Interviewer: The target is acyl-CoA-binding protein from Pseudomonas: MNELDQRFKRATEIANRDIGFKPEAAVLLRSYALYKQATIGDIEGERPEPDEVVDIAKYAAWEQLEGMSSDEAKQQYVNLVEKTLAE

The starting binder is a nanobody: QVQLQESGGGLVQAGDSLRLSCAASGRTRNVLSMGWFRQAPGKEREFVAASGLIINYADSVKGRFTISRNNAKNTVYLQMNSLKPEDTAVYYCVAYVMRPLGSFGSDDYERYWGQGTQVTVSS

Predicted starting complex, target first:
Amino acid sequence: MNELDQRFKRATEIANRDIGFKPEAAVLLRSYALYKQATIGDIEGERPEPDEVVDIAKYAAWEQLEGMSSDEAKQQYVNLVEKTLAE
Amino acid sequence: QVQLQESGGGLVQAGDSLRLSCAASGRTRNVLSMGWFRQAPGKEREFVAASGLIINYADSVKGRFTISRNNAKNTVYLQMNSLKPEDTAVYYCVAYVMRPLGSFGSDDYERYWGQGTQVTVSS
Repeated sequence: MNELDQRFKRATEIANRDIGFKPEAAVLLRSYALYKQATIGDIEGERPEPDEVVDIAKYAAWEQLEGMSSDEAKQQYVNLVEKTLAE
Repeated sequence: QVQLQESGGGLVQAGDSLRLSCAASGRTRNVLSMGWFRQAPGKEREFVAASGLIINYADSVKGRFTISRNNAKNTVYLQMNSLKPEDTAVYYCVAYVMRPLGSFGSDDYERYWGQGTQVTVSS
């Protein structure tokens, strides 16, 4: 596992812990989108129905990252988690 | 934990307008979206509108209802114009609270509901 992958794994573990990592909803949504871009790649599947409020927001946030490489998404995710912890 | 307080319901005539308000308190930093559902007697609760990253409306209210949000007050509003008798229902405020990363499945958010406010539109 390369250095970026190790940092990404640690960042996801930190983000899953409730203690000390309590970002605003907008940061959570962006971290979700970066996580999906990093682990799956470009968004796939059907756009959610309008009444699926959270799924629509997640779809929109992930869709905005279309074309971003897995490594870039991992790096931005790590940066976002680390920045949020420093605040 | 998020607590929701609705206001603005009442009895009006067809064609009238009403504005509903819903204020959120508690752990509001994690609220991703806020919105409204409604439930008419004998019917299932149905989606009306939501405001968050994007704004969505049910087809039955598009063009007549407008949702807006004041983030500084953690308050969502539903402006209801051109009301019809079929809009009669209990309107429930809902808040969508996103959980931290790592549970990006069916458990990655919670919904908190208000007590509901009655809207009655007479013909």

Where do they meet?

Designer: On a mostly helical surface that includes the target's Leu28, Leu29, Tyr32, Val53, Val54 and Lys58. Numbering is sequential along each chain, not an antibody scheme. Every structure and outcome here is a computed prediction, untested by experiment.

Interviewer: Does Met98Val, in the binder's CDR3, damage the interface?

Designer: No, it is predicted to benefit binding. Methionine lies against the target's Leu28 and Leu29, while valine meets Ala25. A short, branched side chain may fit this hydrophobic spot with less flexibility to lose. This becomes the parent sequence.

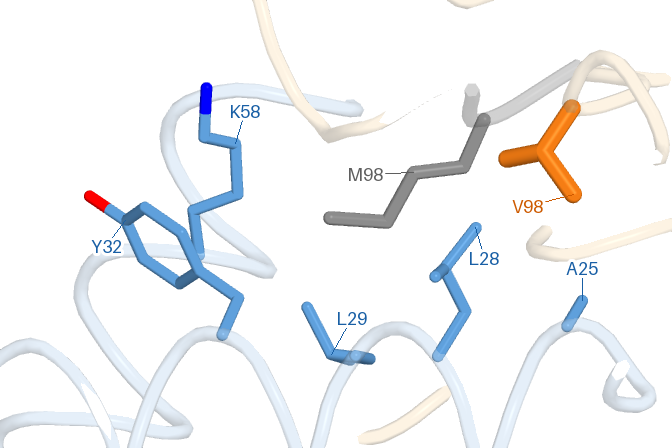
Met98Val near the target's Ala25, Leu28 and Leu29, with the old side chain gray, the new orange and target residues blue. These views use one predicted model apiece and draw its polar contacts as dashes; the discussion ignores those that don't recur across predictions.

Interviewer: How does Phe104Gly, also in CDR3, change binding?

Designer: It erodes predicted binding. Phenylalanine covers the target's Leu28, Leu29, Tyr32, Val54 and Lys58, with a backbone hydrogen bond to Lys58. Glycine only grazes Tyr35. The binder's Pro100 reaches Leu28, but Val98 loses Ala25. Presumably nothing adequately replaces the ring here, and the parent sequence stays.

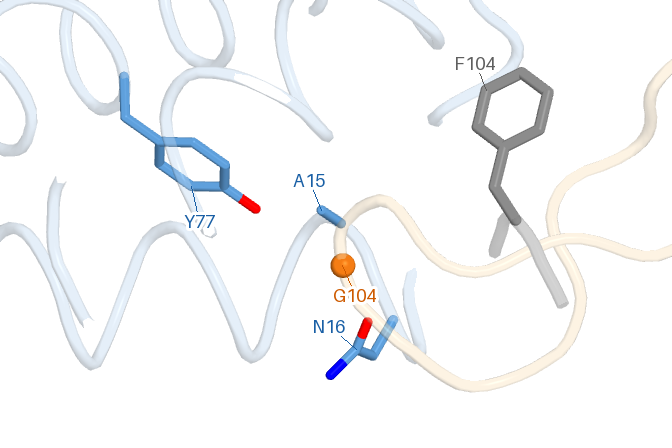
Phe104Gly, with the old binder overlaid on the new pose, near the target's Ala15, Asn16 and Tyr77.

Interviewer: Does Asn56Ser, in CDR2, hurt binding?

Designer: No, it helps in the model, and it is kept. Both residues hydrogen-bond to the backbone of the target's Pro50, but serine also nestles against that proline, and the binder's Leu53 gains Gln64. The shorter side chain may let CDR2 settle closer.

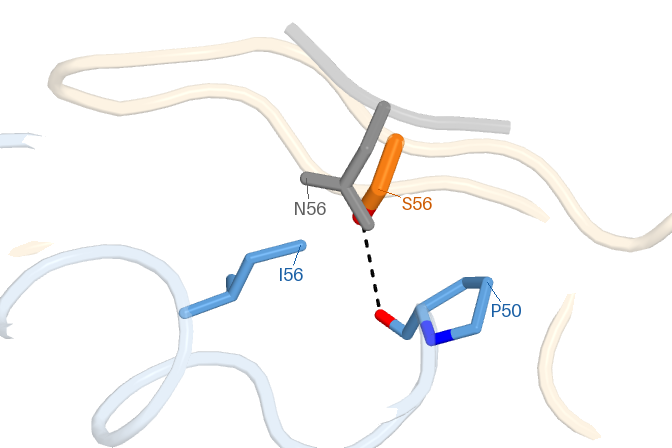
Asn56Ser beside the target's Pro50 and Ile56.

Interviewer: Up, down or flat: binding after Ser106Asp+Asp107Leu in CDR3?

Designer: Sharply up, by prediction. Neither old residue holds a steady contact. Asp106 now forms a salt bridge with the target's Lys58, while Leu107 lies against Leu28, Leu29, Tyr32 and Lys58. The binder's Phe104 leaves those leucines for Asn16, and its Asn30 gains a hydrogen bond to the target's Pro23 backbone. Charge pairing and hydrophobic burial are both plausible contributors, though I can't divide the credit. Both mutations carry forward.

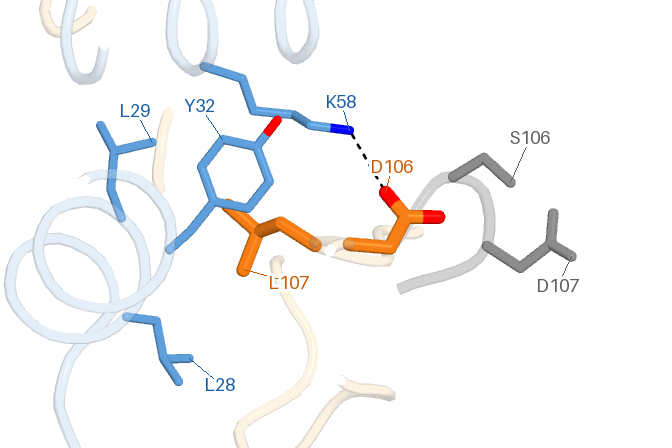
Ser106Asp+Asp107Leu, with the old binder overlaid on the new pose, against the target's Leu28, Leu29, Tyr32 and Lys58.

Interviewer: What happens to predicted affinity with Phe104Gly+Gly105Asn?

Designer: Predicted affinity rises, and both join the parent sequence. Position 104 gives up the target's Thr12 and Asn16 and only brushes Tyr35. Position 105, previously scarcely engaged, now rests against Tyr35 and Tyr77 and hydrogen-bonds to Tyr77. The binder's Asp106 also gains Tyr32.

Phe104Gly alone was unfavorable earlier, but Leu107 has since taken over the hydrophobic patch. That probably makes the ring dispensable, and glycine may give Asn105 room to settle.

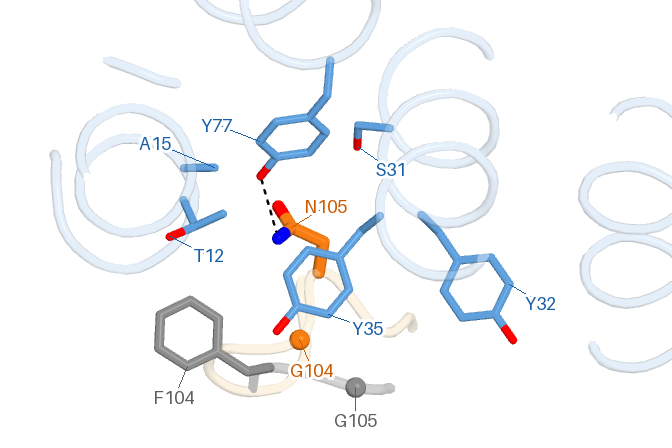
Phe104Gly+Gly105Asn, with the old binder overlaid on the new pose, near the target's Tyr32, Tyr35 and Tyr77.

Interviewer: Is it true that Leu32Ile+Gly104Arg would leave binding unaffected?

Designer: No, predicted binding drops steeply, so neither is kept. In CDR1, isoleucine retains the target's Leu29 but loses Ala25. Arg104 adds packing and hydrogen bonds at Ala15 and Asn16, yet the binder's Asn105 trades Tyr77 for a hydrogen bond to Tyr35, and Asp106 loses Tyr32. The new contacts may come at the expense of better ones, although either mutation could be responsible.

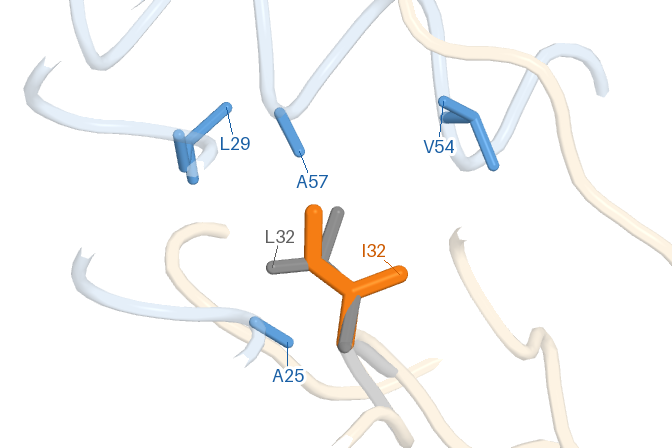
Leu32Ile near the target's Ala25, Leu29 and Val54.

Interviewer: Would Asn30Tyr+Asp106Trp damage the interface?

Designer: Yes, predicted binding suffers, and the parent sequence stands. In CDR1, Tyr30 loses the hydrogen bond to the target's Pro23 backbone and merely skims that area. Trp106 forfeits the Lys58 salt bridge and hardly reaches Tyr32. Two specific polar interactions are traded for rings that seem to find little to bury against.

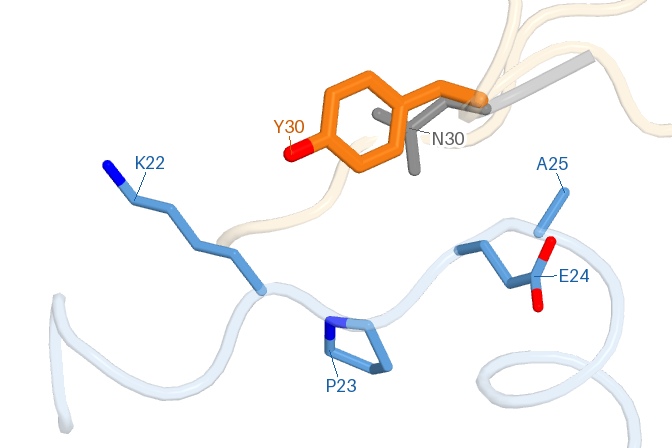
Asn30Tyr beside the target's Lys22, Pro23, Glu24 and Ala25.

Interviewer: Briefly, what does Gly104Pro+Leu107Met do?

Designer: It leaves predicted binding about as is, and isn't adopted. Proline adds packing with the target's Thr12, Asn16 and Tyr35. Methionine keeps leucine's partners and adds Val54. The patch seems to accept either hydrophobic side chain, but the extra contacts bring no evident gain.

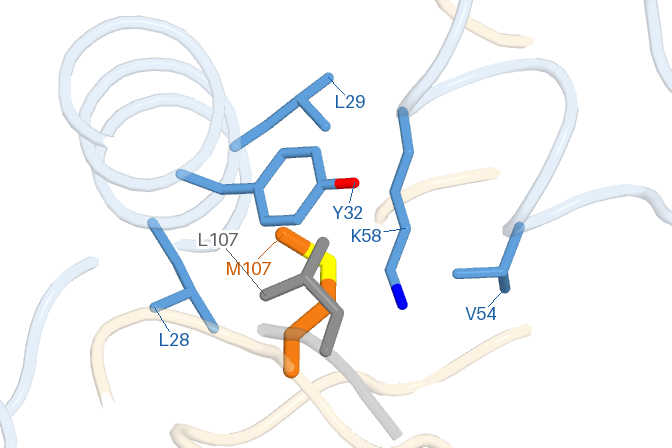
Leu107Met among the target's Leu28, Leu29, Tyr32, Val54 and Lys58.

Interviewer: Does Ile54Val+Ser56Ala, in CDR2, hurt?

Designer: No, modelled binding is essentially unchanged, so the parent sequence remains. Valine keeps the target's Ile56 but loses Ala60. Alanine still touches Pro50, without the hydrogen bond. That suggests small size at position 56 matters more than the hydroxyl.

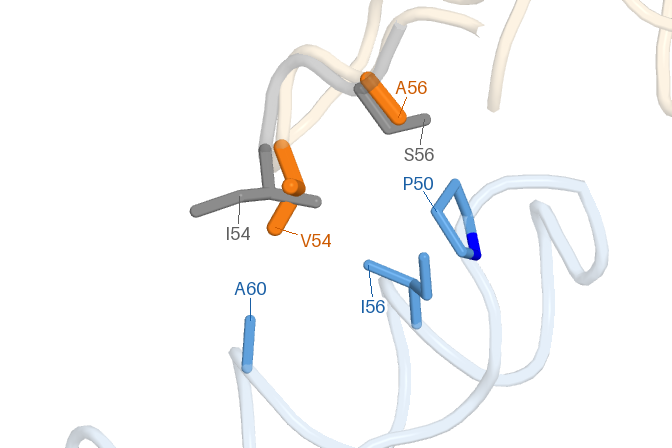
Ile54Val+Ser56Ala near the target's Pro50, Ile56 and Ala60.

Interviewer: Up, down or flat after Tyr96Lys+Gly104Leu, both in CDR3?

Designer: Far down in the prediction, and the variant is dropped. Tyr96 normally covers the target's Val53 and Val54, while Gly104 barely meets Tyr35. The variant has no reliable docked arrangement, so I can't describe new contacts. A charge facing two valines and added bulk at 104 are both suspects.

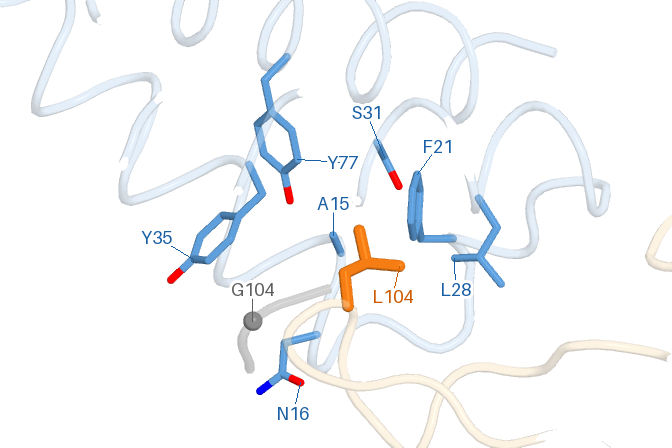
Gly104Leu, with the variant overlaid on the earlier design's pose, near the target's Ala15, Phe21 and Ser31.

Interviewer: How does predicted affinity respond to Ser56Arg+Gly104Leu?

Designer: Predicted affinity falls a long way, and neither is retained. Arginine abandons the target's Pro50 for Ile56. Leu104 pushes in against Ala15, Phe21 and Ser31, with backbone hydrogen bonds to Ser31 and Tyr32. Meanwhile the binder's Phe47 loses Val53, and its Leu53 loses Leu29. One or both larger side chains may disturb how the binder sits.

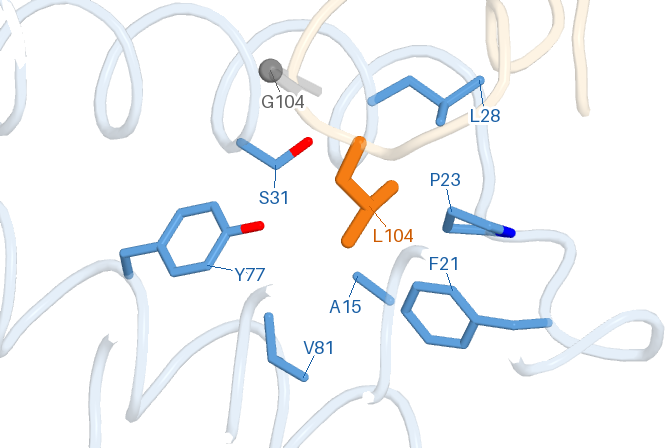
Gly104Leu, with the old binder overlaid on the new pose, near the target's Ala15, Phe21 and Ser31.

Interviewer: Would Arg29Pro+Tyr96Glu leave binding unaffected?

Designer: No, binding is expected to drop heavily, so the parent sequence stays. Arg29, in CDR1, touches the target's Glu24 and hydrogen-bonds to the backbones of Lys22 and Ala25. Proline, which has no backbone NH to donate, makes no lasting contact. Glu96 keeps Val54 but loses Val53, placing a charge by a hydrophobic surface. The binder shifts position, and the mutations' effects can't be separated.

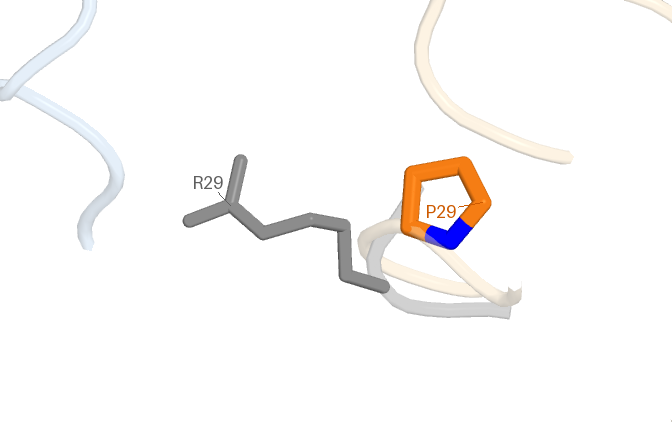
Arg29Pro, with the old binder overlaid on the new pose and no target residue close enough to draw.

Interviewer: Does Gly104Ser damage the interface?

Designer: No, predicted binding holds, though serine isn't carried forward. It grazes the target's Asn16 instead of Tyr35. The binder's Asn105 gains a hydrogen bond to Asn16 and loses packing with Tyr77. A small side chain seems to be accommodated with only minor adjustments.

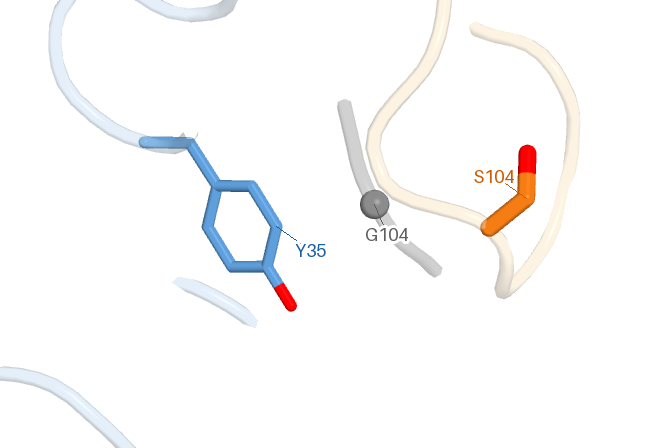
Gly104Ser near the target's Tyr35.

Interviewer: And how does Tyr96Ser change binding?

Designer: It erodes predicted binding severely and is set aside. Serine loses the target's Val53 and scarcely reaches Val54. Further away, the binder's Ser56, Asn105 and Asp106 lose packing contacts, and a few new contacts evidently don't compensate. This single mutation isolates position 96, suggesting that the ring's cover over those valines supports the wider interface.

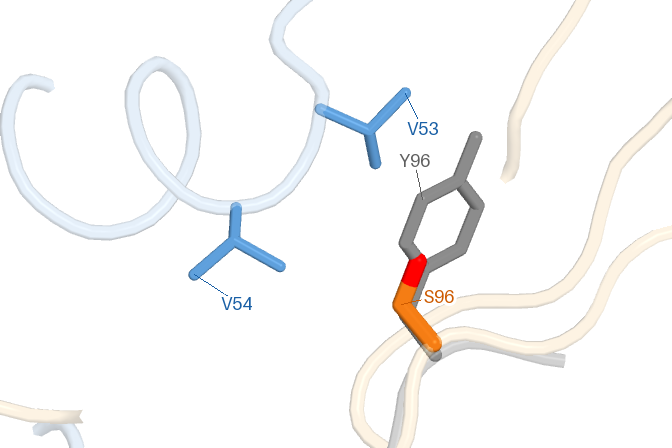
Tyr96Ser facing the target's Val53 and Val54.

Interviewer: Does Leu32Pro+Asn105Thr hurt?

Designer: Yes, it greatly hurts predicted binding, and neither is kept. Pro32 still meets the target's Ala25 and Leu29, so its contacts reveal no problem, although proline could strain CDR1. Thr105 keeps Tyr35 and gains Thr12, but loses both the packing and the hydrogen bond with Tyr77. Either change could account for the fall.

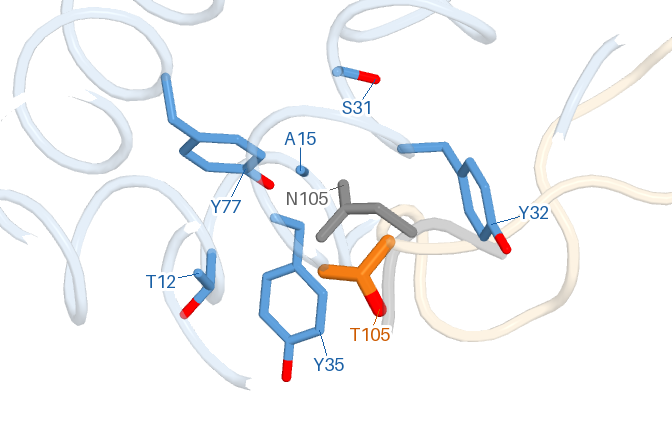
Asn105Thr near the target's Thr12, Tyr35 and Tyr77.

Interviewer: Up, down or flat after Ile54Lys, in CDR2?

Designer: Flat, in the model, and the parent sequence is unchanged. Lysine touches the target's Ile56 and Ala60, as isoleucine does. Its hydrocarbon stem probably supplies the packing while the charged tip stays in solvent.

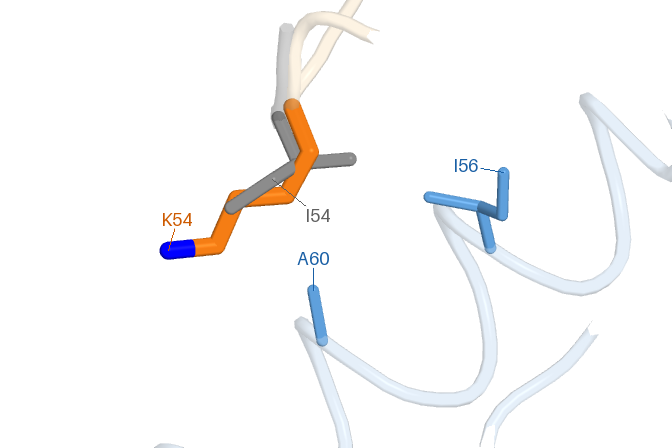
Ile54Lys beside the target's Ile56 and Ala60.

Interviewer: Which design comes out best overall?

Designer: The one carrying Asn56Ser+Met98Val+Phe104Gly+Gly105Asn+Ser106Asp+Asp107Leu. It is predicted to bind far better than the start, with a confidently modelled interface: QVQLQESGGGLVQAGDSLRLSCAASGRTRNVLSMGWFRQAPGKEREFVAASGLIISYADSVKGRFTISRNNAKNTVYLQMNSLKPEDTAVYYCVAYVVRPLGSGNDLDYERYWGQGTQVTVSS

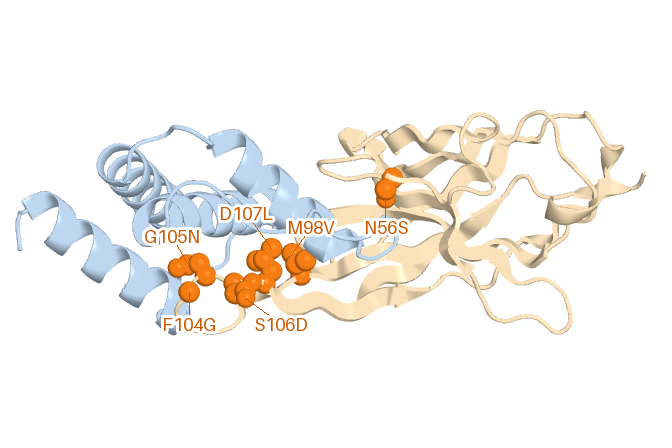
The whole final complex, with the target pale blue, the binder pale orange and side chains that differ from the start as orange spheres.

Interviewer: So what does this target want from a binder?

Designer: The predictions favor hydrophobic cover with polar anchors around it. On the binder, that means Tyr96 over the target's Val53 and Val54, a compact Val98 by Ala25, and leucine or possibly methionine at 107 over Leu28, Leu29 and Tyr32. The favored anchors are Asp106 paired with the target's Lys58, Asn105 at Tyr77, and Arg29 and Asn30 along the backbone from Lys22 to Ala25.

Binder position 56 does best small, as does 104 once Leu107 and Asn105 are present, while 54 tolerates variety. The clearest thing to avoid is losing the ring at 96. The predictions also disfavor arginine at 56, arginine or leucine at 104, aromatics at 30 and 106, and replacing Arg29, Leu32 or Asn105, though those warnings all rest on paired mutations.